Minibinder variants against a Bacillota phage tail assembly protein

The surface covered by the binder was formed by a short helix and the strand after it, near the N-terminus of a phage tail assembly protein from Bacillota, together with a helix near the C-terminus. It combined aromatic and aliphatic side chains with exposed backbone and a few positive charges. All structures and binding effects here were computed, and no binder was made or tested.

Target sequence, possibly a single domain: MENKKIIKIEDAKNTEKKDPTEKYTILNYKLTKPVTFEDKEYKELTLDFGSLTGIDAIAIEEEMEAMNLYAMAPETSRAYQIRMAARAGGFPYQLTEKISFRDFTRLANAARNFLVGQEL

Starting binder, 71 residues: SLGALMASMQETIIELLERIDGVAGKATEDEMQRAEKLINDLKLAYFFDFDVAEFDRIAGELSAYLSELES

Predicted starting complex, target first:
């Protein structure tokens, strides 16, 4: 039963096949160059925009408000969009301050296109 | 319209994902890896670049490859 059962539970979740619509918004994105943050090297990000819920939306708005940032709408705000990407990828927001300008823009674009595509 | 184009591209990604799942039981590891690379590149062309020409090129390549695996 063993200590490894907890680890195996997470692995069992990884063996479940997902509905194609759930896989639609899962992306593997290779950074233009590796970035090290808090002793972890980031080379490629796995983003799951479909995993985001209203909890994430509220958290993003609270984070922005704490920084005195305001957005009229998520689809017009790079600050919102990049925080969507960080939550979708499970990486710290501060990583987005260290990646290249090109990587930042592309990640924010992906978040915006997910938002726009959800309205179709 | 732009909205119709985006909806069509989304439907194409989803359709191709369904086809990949359909061959998973008989495709080799290498065949699945190639299909998964192509579908990821397709999503990048849509989500990151919104590059319609590149999207269409990749969708055609993946569709043809899947047709080989399905036959």
């Amino acid at each position: 039963m063993e200590n490894k059962k907890i680890i195996k539970i997470e692995d069992a979740k990884n063996t479940e096949k997902k509905d194609p619509t759930e896989k639609y918004t899962i992306l593997n994105y290779k950074l233009t160059k590796p970035v090290t943050f808090e002793d972890k090297e980031y080379k490629e990000l796995t983003l799951d925009f479909g995993s985001l819920t209203g909890i994430d939306a509220i958290a993003i708005e609270e984070e922005m408000e704490a920084m005195n940032l305001y957005a009229m709408a998520p689809e017009t705000s790079r600050a919102y969009q990049i925080r969507m990407a960080a939550r979708a990828g499970g990486f710290p927001y501060q990583l987005t301050e260290k990646i290249s300008f090109r990587d930042f823009t592309r990640l924010a674009n992906a978040a915006r296109n997910f938002l726009v595509g959800q309205e179709l | 319209s732009l909205g119709a184009l985006m909806a069509s591209m989304q439907e194409t990604i989803i359709e191709l994902l369904e086809r990949i799942d359909g061959v998973a039981g008989k495709a080799t590891e290498d065949e699945m890896q190639r299909a998964e690379k192509l579908i990821n590149d397709l999503k990048l062309a849509y989500f990151f670049d919104f590059d319609v020409a590149e999207f269409d090129r990749i969708a055609g390549e993946l569709s043809a490859y899947l047709s080989e695996l399905e036959s």

The binder had three helices. The first lay along the target's P20, T21, K23 and Y24 and reached V116 and G117. The second crossed the strand at I26 to Y29 and met the target's helix from R106 to F114. A script chose the changes, and each variant was built on the parent, meaning the best design up to that point.

The first variant combined Q10->E, L17->R and D49->N. Q10 had hydrogen-bonded to the target's Y24 and G117 backbone, L17 had rested on P20, K23 and Y24, and D49 had formed a salt bridge with R106. Probably, these changes left the binder holding the target far less tightly. The model could not place it reliably. Putting a positive charge beside the target's K23 and removing the charge opposite R106 were both plausible causes, but neither was isolated.

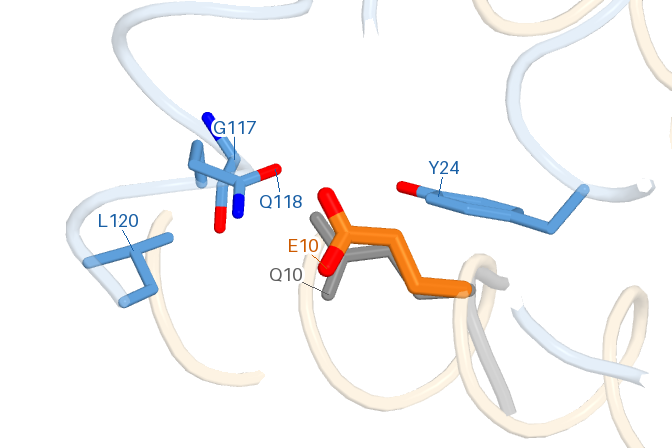
Q10->E near the target's Y24, G117, Q118 and L120, with the old side chain gray, the new one orange and target residues blue. The close-ups each come from a single predicted structure, whose polar contacts are dashed; the text counts only contacts that most of the models share.

E15->S replaced a first-helix glutamate that had no steady contact with the target. By the model's reckoning, the variant was about as good a binder as the parent, which was retained. The serine made no lasting contact either, so the position seemed to lie outside the interface.

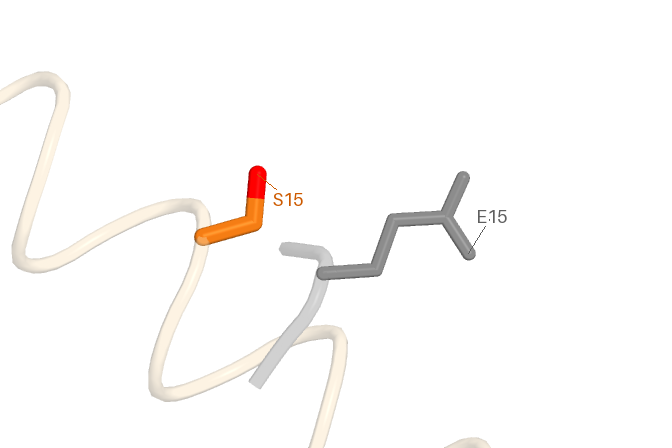
E15->S, with no target residue close enough to draw.

I13->W enlarged a side chain that had leaned on the target's Y24. The predicted binding call was weaker than the parent, and the change was dropped. Tryptophan still touched Y24, and new contacts appeared with the target's N109 and N113. However, Q10 no longer lay against Y24, and L17 lost P20 and K23. The bulky ring may have pushed its neighbours out of place.

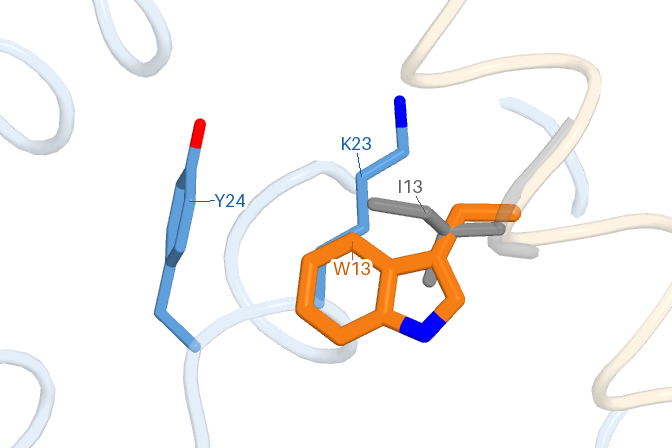
I13->W beside the target's K23 and Y24, with the old binder laid onto the new pose.

E68->R reversed a charge on the third helix, at a residue with no persistent target contact. Here predicted binding was essentially unaffected, and the parent stayed. Arginine found no partner on the target, which likely explained the indifference.

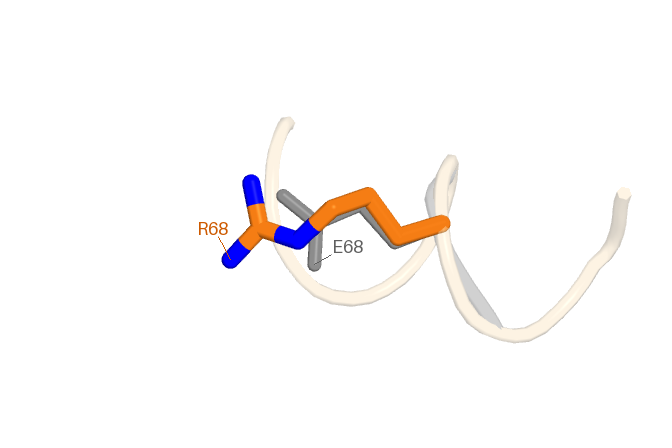
E68->R, with the old binder laid onto the new pose and no target residue near enough to show.

The next variant carried L17->E, K43->R and D49->E. L17 had covered the target's P20, K23 and Y24, and D49 had paired with R106. K43 had lain across Y24 and L27 while hydrogen-bonding to the backbone of K23 and I26. The three changes probably loosened binding, and were not kept. E49 preserved the salt bridge, E17 traded P20 for a bond to the Y24 backbone, and R43 lost the bond to I26. Either loss could have mattered, though the effects could not be separated.

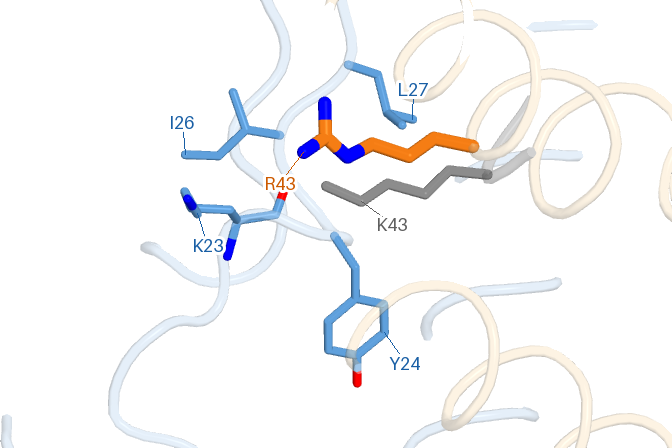
K43->R among the target's K23, Y24, I26 and L27.

E18->R altered a first-helix residue that had touched the target's P20. The model rated this variant level with the parent, which remained in place. Arginine touched the target's T21 instead, the binder's E36 gained a salt bridge with K23, and L17 lost P20. These shifts at the rim appeared to cancel out.

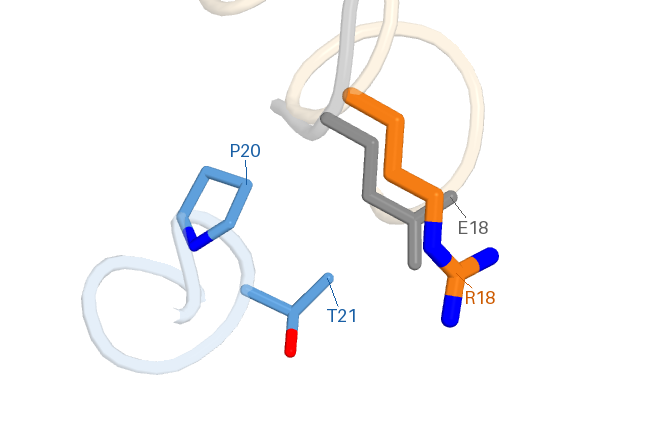
E18->R next to the target's P20 and T21.

F48->Y added a hydroxyl to a ring that had sat among the target's L27, Y29, L47, R106, L107 and A110. The call on predicted binding went against the variant, and it was set aside. Tyrosine gained a backbone hydrogen bond to the target's N109 but no longer reached L47 or L107. The polar tip was probably a poor match for this largely hydrophobic pocket.

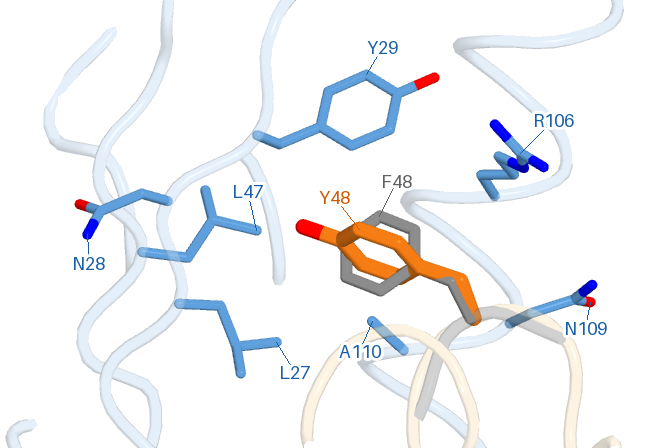
F48->Y with the target's L27, N28, Y29, L47, R106, N109 and A110.

F47->H changed the adjacent ring, which had nestled among the target's Y24, L27, A110, N113 and F114. Predicted binding suffered badly, so phenylalanine stayed. Histidine kept only the L27 contact and a backbone hydrogen bond to N113, while the first helix lost its contacts with V116 and G117. A smaller, more polar ring presumably could not fill the space between the two target segments.

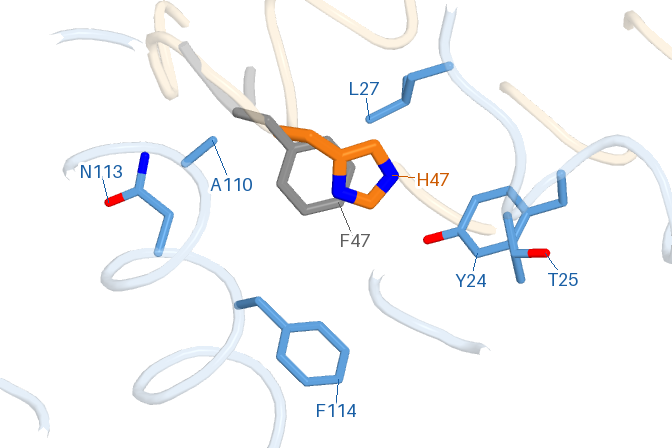
F47->H with the target's Y24, T25, L27, A110, N113 and F114.

K43->Q removed the charge from the lysine that had bonded to the target's backbone at K23 and I26 and touched Y24 and L27. This probably left the binder gripping more tightly, and the variant became the parent. Glutamine bonded to the backbone of Y24 and I26 and kept the L27 contact. F47 gained the target's T25, although Q10 lost both its hydrogen bonds. An amide, able to donate and accept hydrogen bonds, may have suited the exposed backbone in this setting.

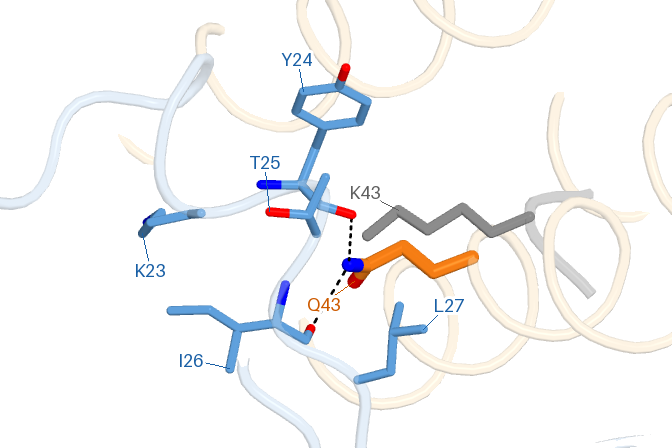
K43->Q along the target's K23, Y24, T25, I26 and L27.

F47->Y modified the ring that now touched the target's Y24, T25, L27, A110 and F114. By the model's reckoning, this was a far weaker binder than the parent, and it was discarded. No dependable bound arrangement emerged. The pocket may have offered neither room nor a partner for the hydroxyl.

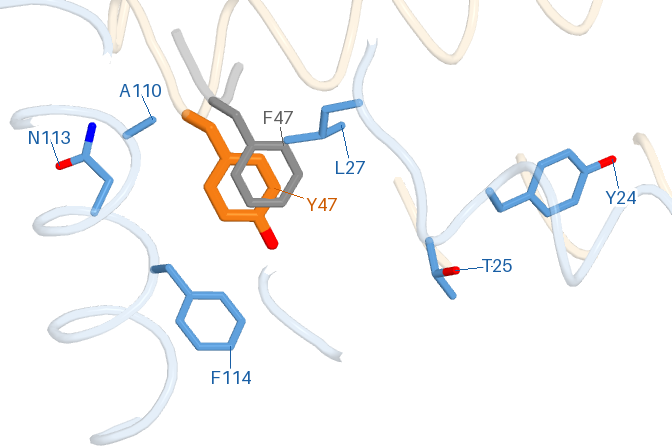
F47->Y and the target's Y24, T25, L27, A110, N113 and F114.

E29->W put a large aromatic group on the second helix, where glutamate had made no steady target contact. The binding prediction came out much weaker, and the parent was kept. Tryptophan made no steady contact either, and the only difference was that Q10 regained its bond to the target's G117 backbone. The contacts did not explain this result.

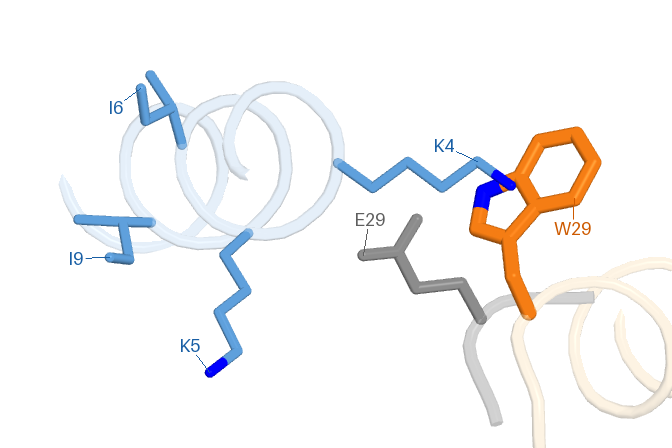
E29->W with the target's K4, K5, I6 and I9.

A7->M lengthened a first-helix residue that had only grazed the target's L120. As for predicted binding, it hardly moved, and alanine was retained. Methionine did settle against L120, but that residue ended the target chain and was perhaps too mobile to offer much.

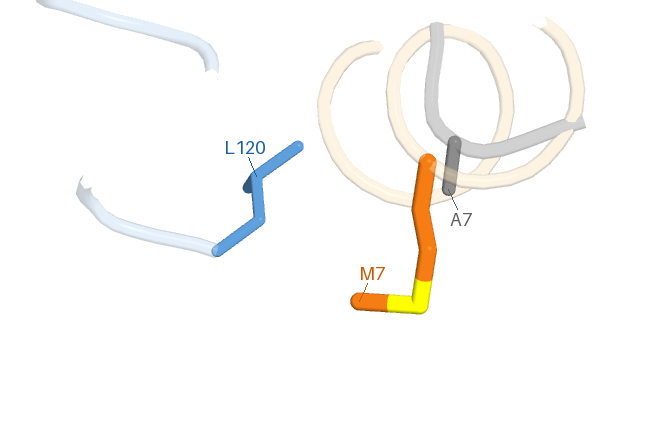
A7->M beside the target's L120.

Q10->S, E29->H and Q43->K came together. Q10 had rested on the target's Y24, E29 had lacked a steady partner, and Q43 had touched L27 and bonded to the Y24 and I26 backbone. The set probably left the binder much more loosely attached, and it was not carried forward. S10 still touched Y24, H29 found no partner, K43 resumed its original contacts, and F47 lost the target's T25. Undoing the glutamine may have contributed, but these modest differences did not account for so large a drop.

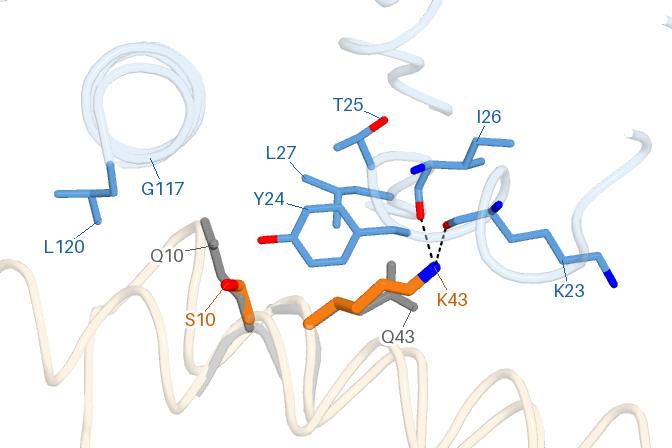
Q43->K and Q10->S with the target's K23 to L27, G117 and L120.

Another variant joined Q43->K with L44->N and A53->P. Q43 had held the target's Y24 and I26 backbone, L44 had just brushed N28, and A53, on the third helix, had made no steady contact. The model judged it a stronger binder than the parent, which it replaced. K43 recovered its earlier contacts, and N44 added a hydrogen bond to the target's N28 backbone. Q10 bonded to Y24 again, and Y46 and F47 gained contacts with N113. P53 stayed clear of the target but might have stiffened its helix. Since lysine alone had earlier trailed glutamine, the gain likely involved N44, P53 or both.

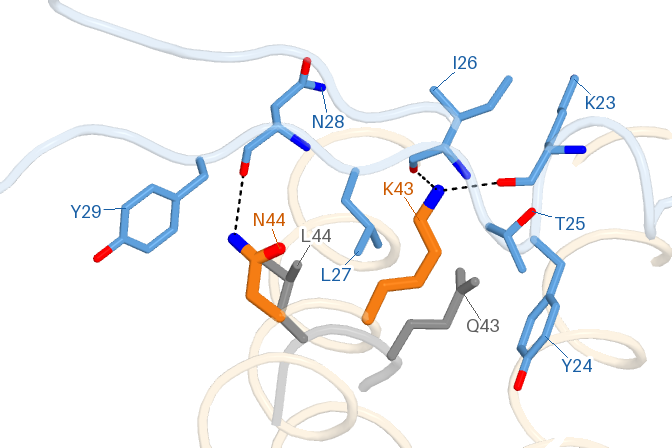
Q43->K and L44->N along the target's K23 to Y29.

F47->W enlarged the ring held by the target's Y24, L27, A110, N113 and F114. The computed call was far weaker binding, and the parent stood. Tryptophan touched all those residues and T25 too, but lost the backbone hydrogen bond to A110. The bonds from the binder's Y46 backbone to N113 and F48 backbone to N109 also disappeared. The larger ring seemed to prop this end of the helix away from the target.

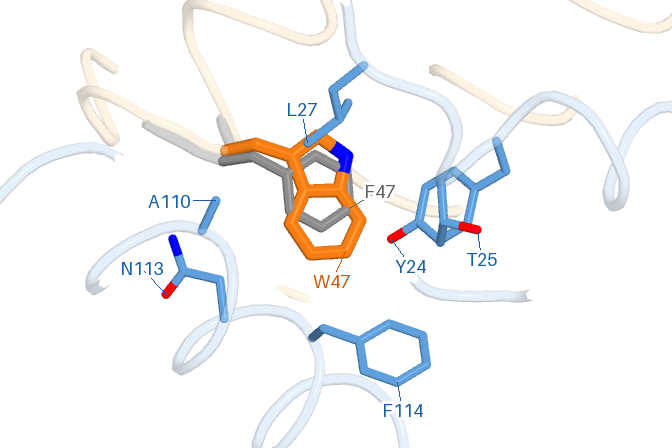
F47->W among the target's Y24, T25, L27, A110, N113 and F114.

L17->T, Y46->L and F47->Q were made at once. L17 had touched the target's K23 and Y24, the Y46 backbone had bonded to N113, and F47 had filled the pocket between Y24 and F114. Binding was predicted to suffer severely, and none of the changes was kept. The model found no convincing placement for the binder. Given the other results at position 47, losing phenylalanine was the likeliest cause, though this variant could not establish it.

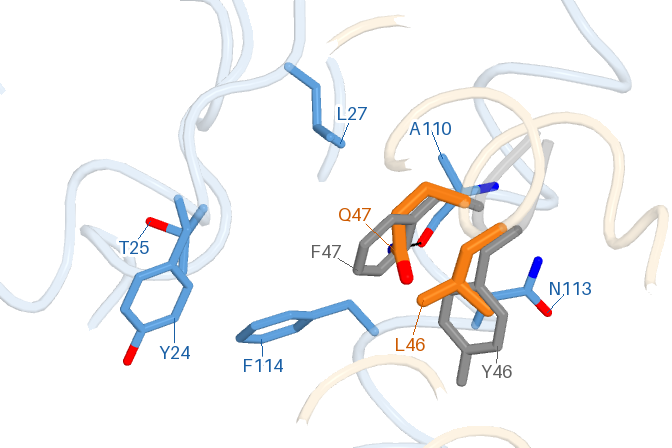
F47->Q and Y46->L with the target's Y24, T25, L27, A110, N113 and F114.

F48->M replaced the ring lying among the target's L27, Y29, L47, R106, L107 and A110. The change probably tightened binding, and the variant became the parent. Methionine gave up L27 and L47 but kept the rest, along with the backbone bond to N109. Elsewhere I14, N40 and F47 gained contacts with the target's T21, N28 and T25 respectively, while Q10 lost its bond to Y24. A flexible nonpolar chain may have let the binder seat more comfortably than either phenylalanine or tyrosine did.

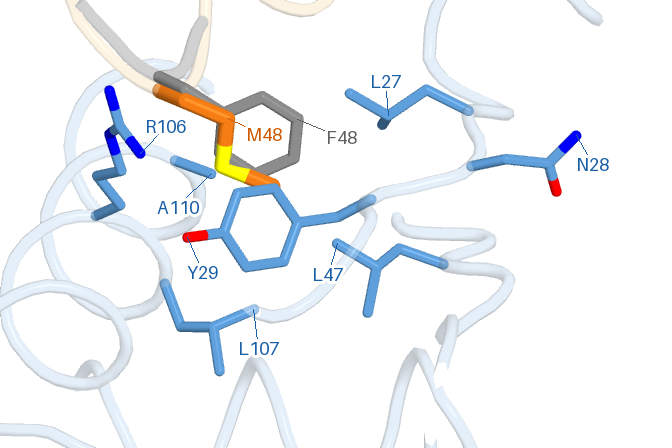
F48->M with the target's L27, N28, Y29, L47, R106, L107 and A110.

F50->Q changed a loop residue that had only skimmed the target's N113. By the model's reckoning, the variant matched the parent, which was kept. Glutamine lay against N113 and Q10 bonded to the G117 backbone, but Y46 lost its bond to N113 and M48 lost L107. The gains and losses apparently balanced.

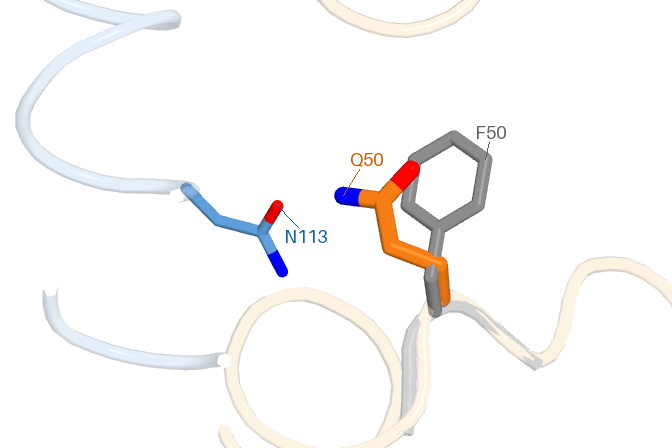
F50->Q beside the target's N113.

The best design overall was the F48->M variant, which differed from the start by L44->N, F48->M and A53->P. It had a confidently modelled interface and was predicted to bind far better than the starting binder.

Final sequence: SLGALMASMQETIIELLERIDGVAGKATEDEMQRAEKLINDLKNAYFMDFDVPEFDRIAGELSAYLSELES

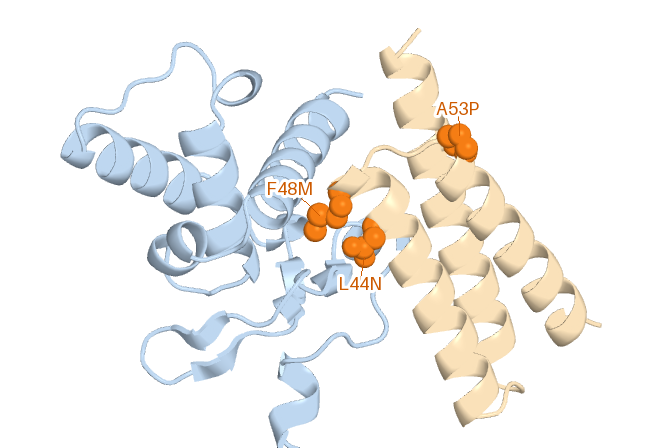
The whole final complex, with the target pale blue, the binder pale orange and side chains that differ from the start as orange spheres.

The predictions favored an interface anchored at the end of the binder's second helix. Position 47 called for phenylalanine in the target's pocket of Y24, L27, A110, N113 and F114, with the nearby binder backbone close enough to bond to N109, A110 and N113. Histidine, tyrosine and tryptophan were all heavily penalized there. Position 48 favored a flexible nonpolar side chain against the target's Y29, R106, L107 and A110, with methionine ahead of phenylalanine and tyrosine behind it.

Along the target's exposed backbone from K23 to N28, the favored designs had hydrogen-bonding side chains: N40, glutamine or lysine at 43, and N44, whose benefit was never separated from that of P53. On the first helix, they kept the aliphatic I13, I14 and L17 around the target's Y24. Tryptophan at 13 was disfavored, and polar replacements at 17 appeared only in combinations predicted to bind more weakly. The binder's D21 and D49 supplied acidic partners for the target's K23 and R106, though neither was varied alone. The changes tried at binder positions 7, 15, 18, 50 and 68 made little predicted difference, whereas tryptophan at 29 was one to avoid despite its lack of steady target contact.